# Side-chain edits in a minibinder against Darcynin

The target is Darcynin from an unclassified Rhizobacter, and the sequence shown may be one domain of it.

Target sequence: MSRVHTFFMLLQATSHWRSLDAEQRAAFRERVLVLVFQNFPSLRLRQFETCASRWDTQCAEVAVWETPDLDEYHAAVEALHACEYFGRPYFEVINVIPTRGECWREDDFAVSQSCAL

Starting binder sequence: SLSKSERKLRKELKKEMRKEAKKNGVPDELLKGFIKVLNQAKSKSSMRVTFNAIKLAFKIYRMLKEQQ

Predicted starting complex, target first:
Amino acid sequence: MSRVHTFFMLLQATSHWRSLDAEQRAAFRERVLVLVFQNFPSLRLRQFETCASRWDTQCAEVAVWETPDLDEYHAAVEALHACEYFGRPYFEVINVIPTRGECWREDDFAVSQSCAL
Amino acid sequence: SLSKSERKLRKELKKEMRKEAKKNGVPDELLKGFIKVLNQAKSKSSMRVTFNAIKLAFKIYRMLKEQQ
């Protein structure tokens, strides 16, 4: 049974993202999901936004990445750099944190650190 | 380095972060990682964004644990 790696990617939405209307943001989120599914079928990406007001600096979002293959995760991140997600950018990475409640070990955390975004 | 007021805010946010971690069942070892991330913030603005991202991550952690 292959091990599934889970990461919390902490994100800050940029002014470019905030300038989009609700339909544009929804359409872009759908395009990212399609891109990931079509190119990286073993990878699951879910993104959550805060319920806090967007008026101040509380533009935080969290992307949850799940994959049995860390190389697939790295390739997906490169693909996001090639589009507006990280390229314009719409989002900037605050940090990436692996979860520890499963098969994660200190070695797994060190591998995640090598992915510094 | 941080100003006095920035260090005060960081201390308060860490206190709130520990409270949120307990509320969501986040184990101490995982909490240590999130605290390190908050310590890297260099302005009040980035501290607040980072803290809000961490709070959200704690709620997601709880949700994922409940799905297992």

All structures here are computed rather than measured, so every effect on binding should be read as a prediction.

## Helix 3 and its flanks

The first candidate, A53→L, is predicted to hurt binding severely. In the binder's helix 3, A53 rests against target L10. Leucine keeps that contact and also reaches target A60, E61 and V62, but the binder shifts, and its L56 leaves target E49 and E61. The larger side chain probably keeps the helix from settling against the target's strands. The starting design remains the incumbent.

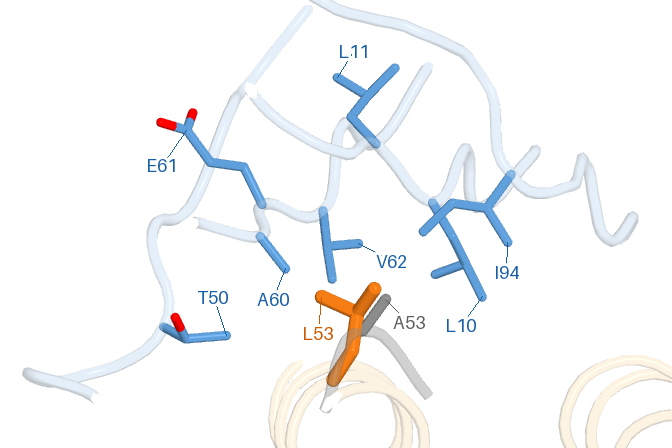
The A53→L edit, with the old side chain in gray, the new one in orange, and target residues including L10, A60, E61 and V62 in blue. These views use one predicted model apiece and draw its polar contacts as dashes; the discussion ignores those that don't recur across predictions.

Candidate E29→A + Q68→M behaves in the model as a weaker binder. Neither original residue has a steady partner. Alanine in helix 2 now grazes target F109, and the terminal methionine lies against target E102. These added contacts do not explain the decline.

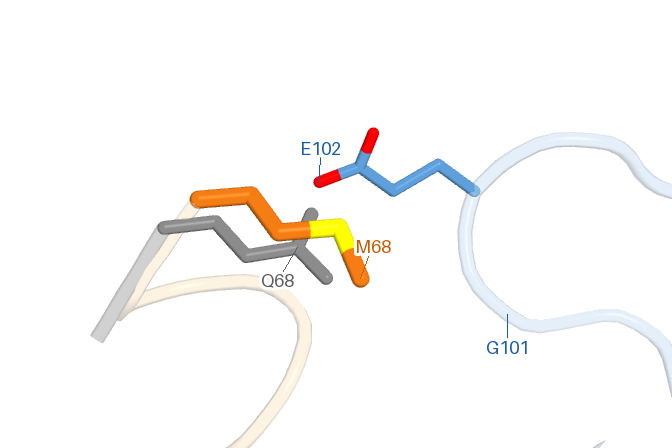
The Q68→M edit beside target G101 and E102.

After E29→D + I60→L, the binder is expected to bind about as before, and the incumbent stays. Aspartate only brushes target R100. In helix 3, leucine preserves the contacts of I60 with target F8, F48 and V62 but gives up V64, while binder M63 loses target F48. This hydrophobic patch appears to tolerate a differently branched side chain of the same size.

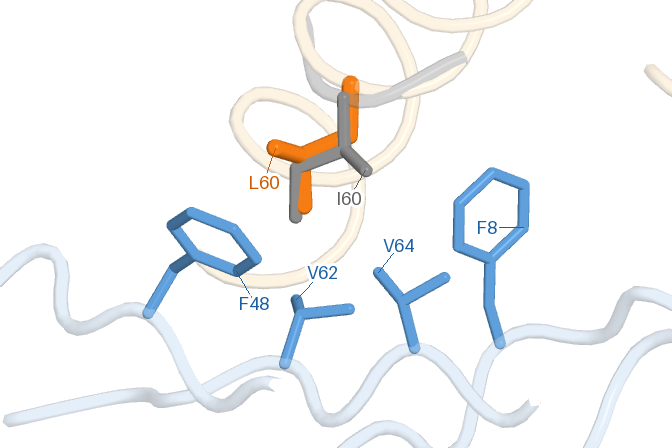
The I60→L edit among target F8, F48, V62 and V64.

The computed affinity of V49→H + N52→S declines relative to the incumbent. Early in helix 3, histidine retains valine's contact with target Q12, whereas serine gives up asparagine's contact with target loop residue Q58 and only just reaches target A60. The bulkier ring may fit poorly, but the paired edits leave the cause open.

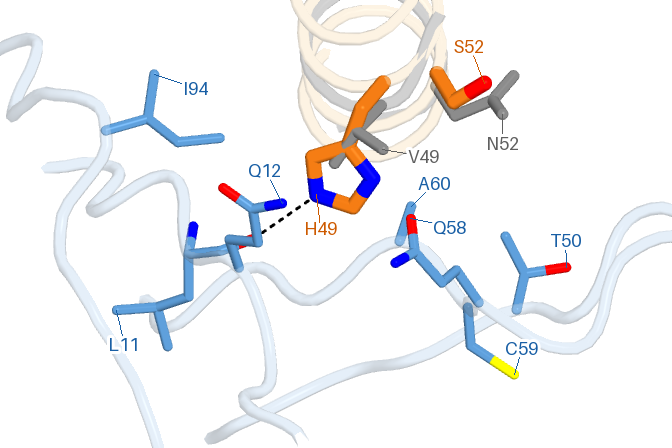
The V49→H + N52→S edits with target Q12, Q58, A60 and their neighbours.

## The C-terminal end of helix 3

The pair Y61→I + L64→Q is predicted to hurt binding. Originally both residues lightly touch target F8, and L64 also skims target R46 and V64. Isoleucine sits more firmly on F8 and both new side chains meet target W104, but binder F34 comes away from target L10. That loss, or a polar amide replacing leucine, may outweigh the gains.

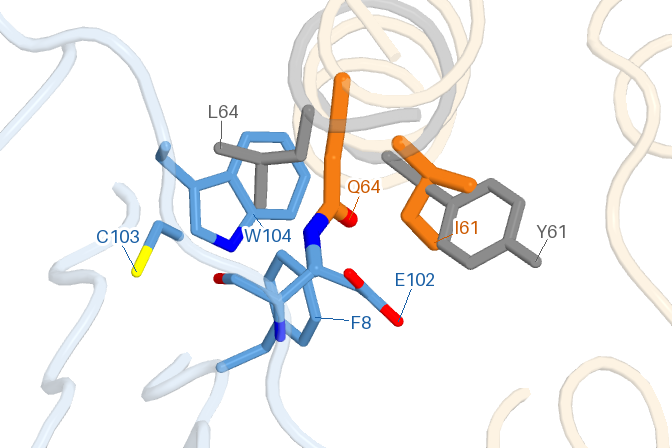
The Y61→I + L64→Q edits near target F8 and W104, with the old binder laid onto the new pose.

Candidate Q67→Y is modelled as a poorer binder than the incumbent. Glutamine at the end of the helix makes glancing contact with target R46, while tyrosine finds no lasting partner. A rigid aromatic ring seems less suited to reaching this arginine than a flexible polar chain.

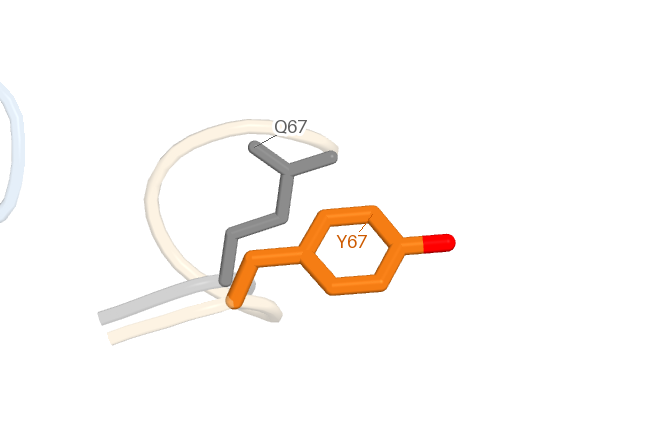
The Q67→Y edit, with the old binder laid onto the new pose and no target residue near enough to be drawn.

After M63→Q, the binder is expected to bind more loosely. Methionine lies against the ring of target F48, and glutamine holds no steady contact. Since the two are similar in length, the likely difference is chemical: a thioether sits comfortably on an aromatic surface, whereas an amide prefers water.

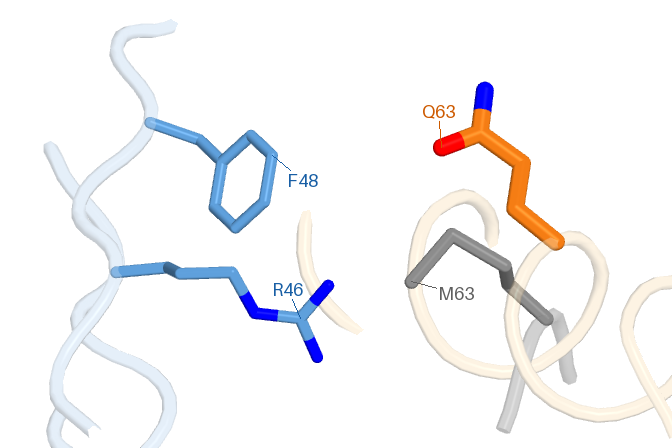
The M63→Q edit beside target R46 and F48.

## Helix 2 and the early turns of helix 3

The computed affinity of N52→H is on par with the incumbent, which is retained. Like serine before it, histidine loses target Q58 and only grazes target A60. The contact between binder position 52 and that loop therefore seems dispensable, which suggests, without proving, that V49→H was the costly part of the earlier pair.

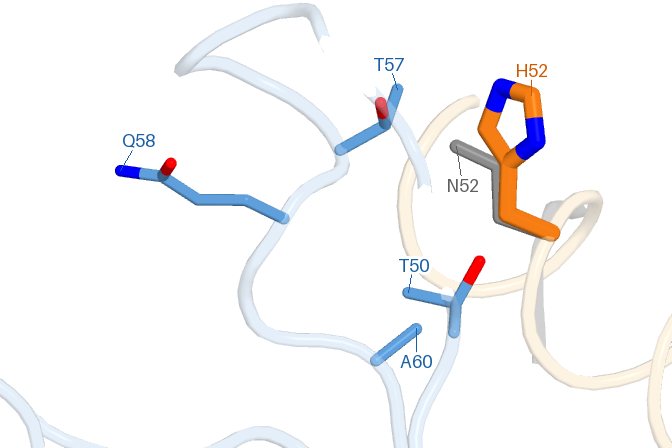
The N52→H edit with target T50, T57, Q58 and A60.

The pair F34→A + I60→L is predicted to hurt binding severely. In the incumbent, F34 of helix 2 covers target L10 and I97, and I60 occupies the patch around target F8 and F48. The candidate has no reliable bound arrangement from which to read new contacts. Because I60→L was tolerated in another pairing, suspicion falls on removal of the phenyl ring, although that edit is not tested alone.

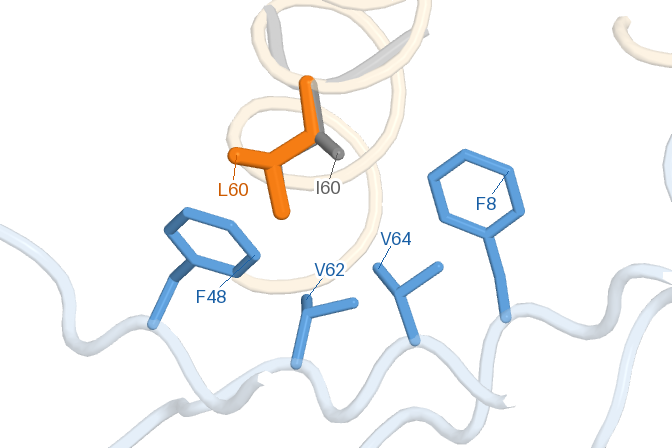
The I60→L edit among target F8, F48, V62 and V64, with the candidate laid onto the earlier design's pose.

Candidate L30→Y behaves in the model as a much weaker binder. Leucine in helix 2 skims target I97, P98 and T99. Tyrosine presses against T99 and hydrogen-bonds to its backbone, but binder F34 loses target L10. A hydrogen bond at the edge, where water competes, plausibly cannot repay disturbed hydrophobic packing.

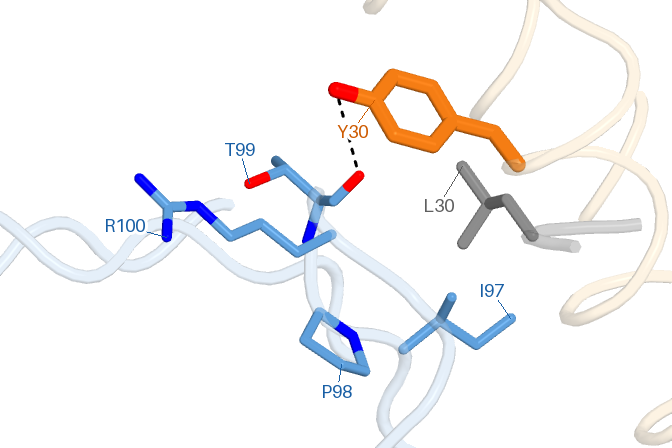
The L30→Y edit beside target I97, P98, T99 and R100.

After V49→M, the binder is expected to bind far more loosely. Valine meets target Q12, and the longer methionine extends to target Q58, A60 and I94 as well. Further along helix 3, however, binder A53 loses target L10 and binder L56 loses target E61. Extra bulk here seems to win local contact at the expense of the helix's overall fit.

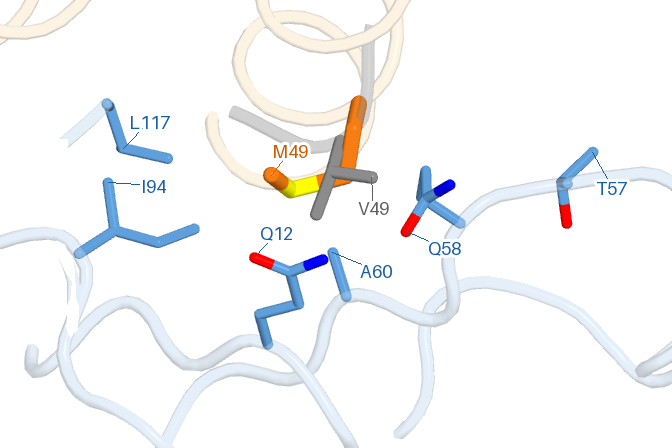
The V49→M edit among target residues including Q12, Q58, A60 and I94.

## The rim around target R46, F48 and N95

The computed affinity of Q67→E improves over the incumbent. Where glutamine only brushed target R46, glutamate forms a salt bridge with it. The edit keeps nearly the same shape while placing a negative charge opposite the positive arginine, which probably accounts for the gain. This candidate becomes the incumbent, and E67 is carried forward.

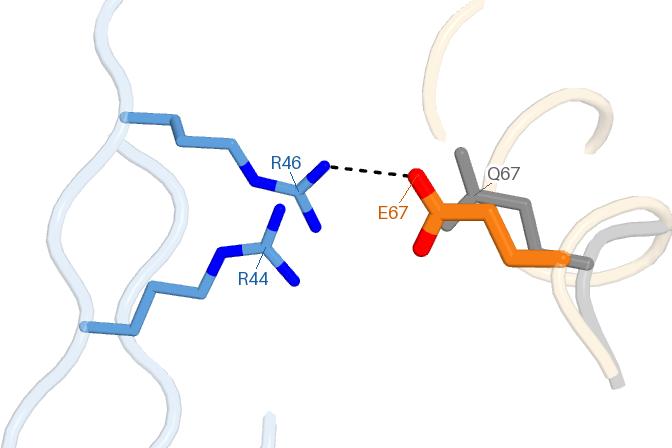
The Q67→E edit with target R44 and R46.

The pair Q40→Y + L64→H is predicted to damage binding heavily. In the incumbent, Q40 of helix 2 hydrogen-bonds to target N95, and L64 of helix 3 now rests on target F8. No dependable pose emerges for the candidate. Losing the amide partner for N95 or placing a more polar ring beside F8 could each be costly, but their effects cannot be separated.

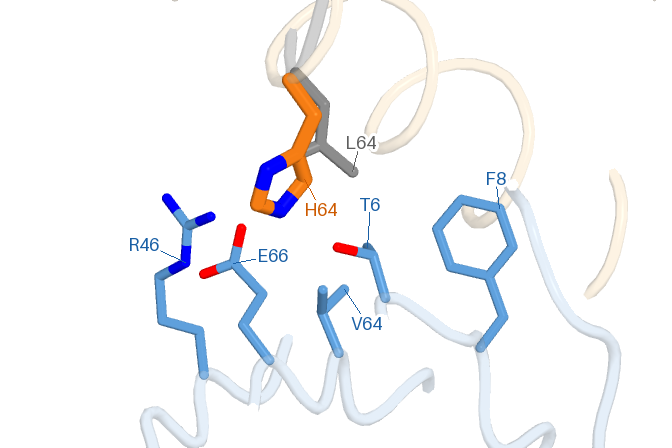
The L64→H edit near target F8, R46 and V64, with the candidate laid onto the earlier design's pose.

Candidate M63→A is modelled as a badly compromised binder. Alanine is too short to reach target F48, which methionine covered, and it finds no other steady partner. Together with the glutamine result, this suggests that binder position 63 needs both reach and nonpolar character.

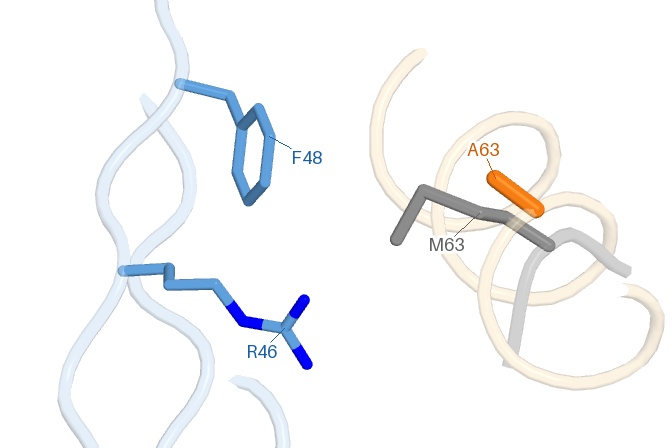
The M63→A edit beside target R46 and F48.

## The strand surface around target L10 and V62

After A53→F + Y61→V, the binder is expected to bind far more weakly. Phenylalanine still meets target L10, and valine keeps tyrosine's contact with target F8 while adding W104. The pose shifts, however, parting binder F34 from target L10, binder R48 from target Q58 and binder V49 from target Q12. The resemblance to A53→L points to crowding at position 53, though Y61→V may contribute.

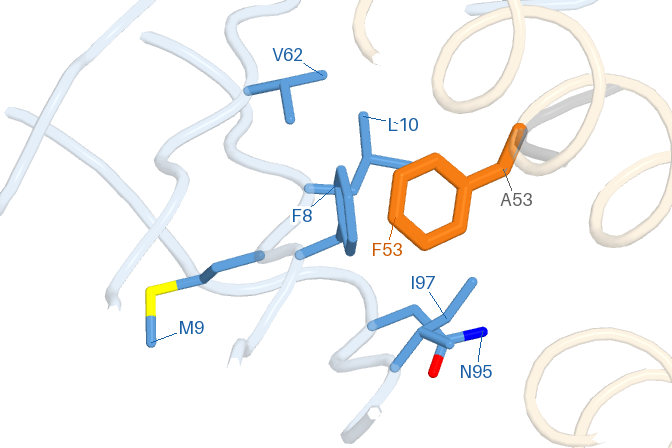
The A53→F edit near target F8, L10, V62 and I97, with the old binder laid onto the new pose.

The computed affinity of A53→G falls far below that of the incumbent. Without alanine's methyl group, firm contact with target L10 gives way to faint contact with target L10, T50, A60 and V62. Binder F34 also loses L10, and binder L56 loses target E61. Glycine probably leaves a gap and may loosen the helix. With larger residues also faring poorly, the site appears sized for alanine.

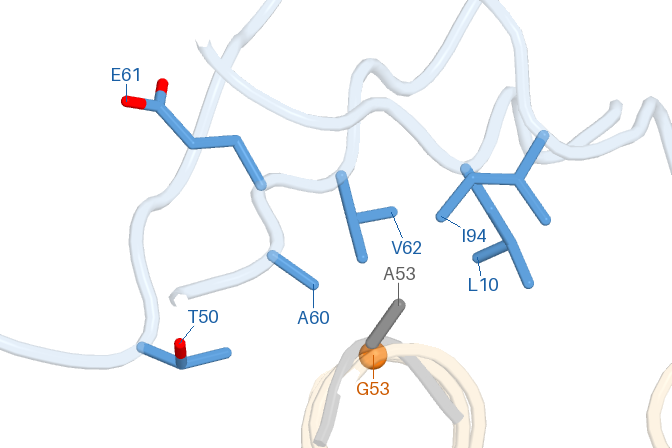
The A53→G edit among target residues including L10, T50, A60 and V62.

The pair V37→A + S46→A is predicted to help binding. In helix 2, alanine keeps valine's contact with target N95 but releases I97, while position 46 in helix 3 has no steady partner before or after. Binder T50 regains a contact with target I94 that the starting design had. A smaller residue at 37 may let the helices settle, and alanine favors helix formation at both sites, but neither edit can be credited alone. Both pass into the new incumbent.

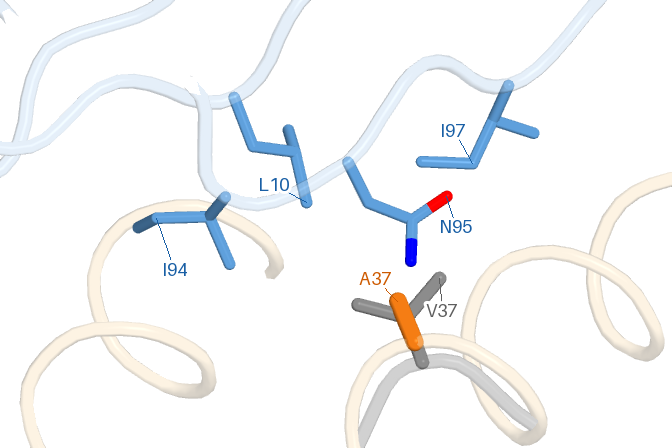
The V37→A edit with target L10, I94, N95 and I97.

Candidate F34→L + L56→V behaves in the model as a far weaker binder. Binder F34 spans target F8, L10 and I97, of which leucine keeps only I97. In the middle of helix 3, L56 lies across target F48, E49, T50, E61 and V62, of which valine keeps T50 and V62. Binder R48 and Y61 also lose target Q58 and F8, respectively. Shrinking both side chains probably leaves the core underfilled, though the share of each is unknown.

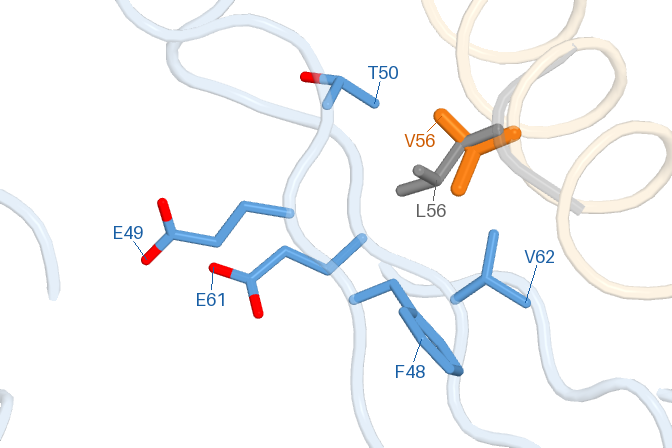
The L56→V edit with target F48, E49, T50, E61 and V62.

## The interface as a whole

The best design overall is V37→A + S46→A + Q67→E, which is predicted to bind better than the start and has a confidently modelled interface.

Final binder sequence: SLSKSERKLRKELKKEMRKEAKKNGVPDELLKGFIKALNQAKSKSAMRVTFNAIKLAFKIYRMLKEEQ

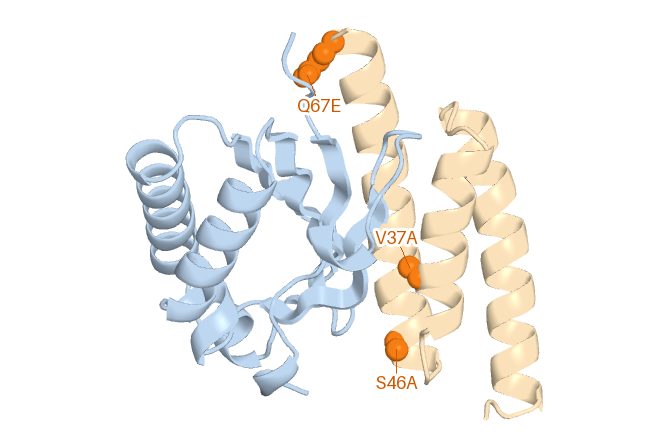
The whole final complex, with the target in pale blue, the binder in pale orange and the side chains that differ from the start as orange spheres.

The predictions favor a binder that lays a closely fitted hydrophobic face across Darcynin's strands. Helix 2 supplies the aromatic F34 over target F8, L10 and I97. Helix 3 supplies L56 and I60 over the patch around target F48 and V62, with leucine apparently acceptable at 60, and a long nonpolar M63 against target F48. Among these large residues, binder position 53 is best left as alanine facing target L10, and position 49 as a compact valine beside target Q12.

At the rim, the predictions favor a negative charge at binder position 67 opposite target R46, and alanines at binder positions 37 and 46 taken together. The best design also keeps the hydrogen bond from its Q40 to target N95, whereas its position 52 appears more permissive.

They argue against enlarging or removing the side chain at binder position 53, adding bulk at 30, 49 or 67, making 63 short or polar, and trimming 34 and 56 together. New contacts at an edited site generally bring no predicted benefit when they come at the cost of the existing packing on target L10.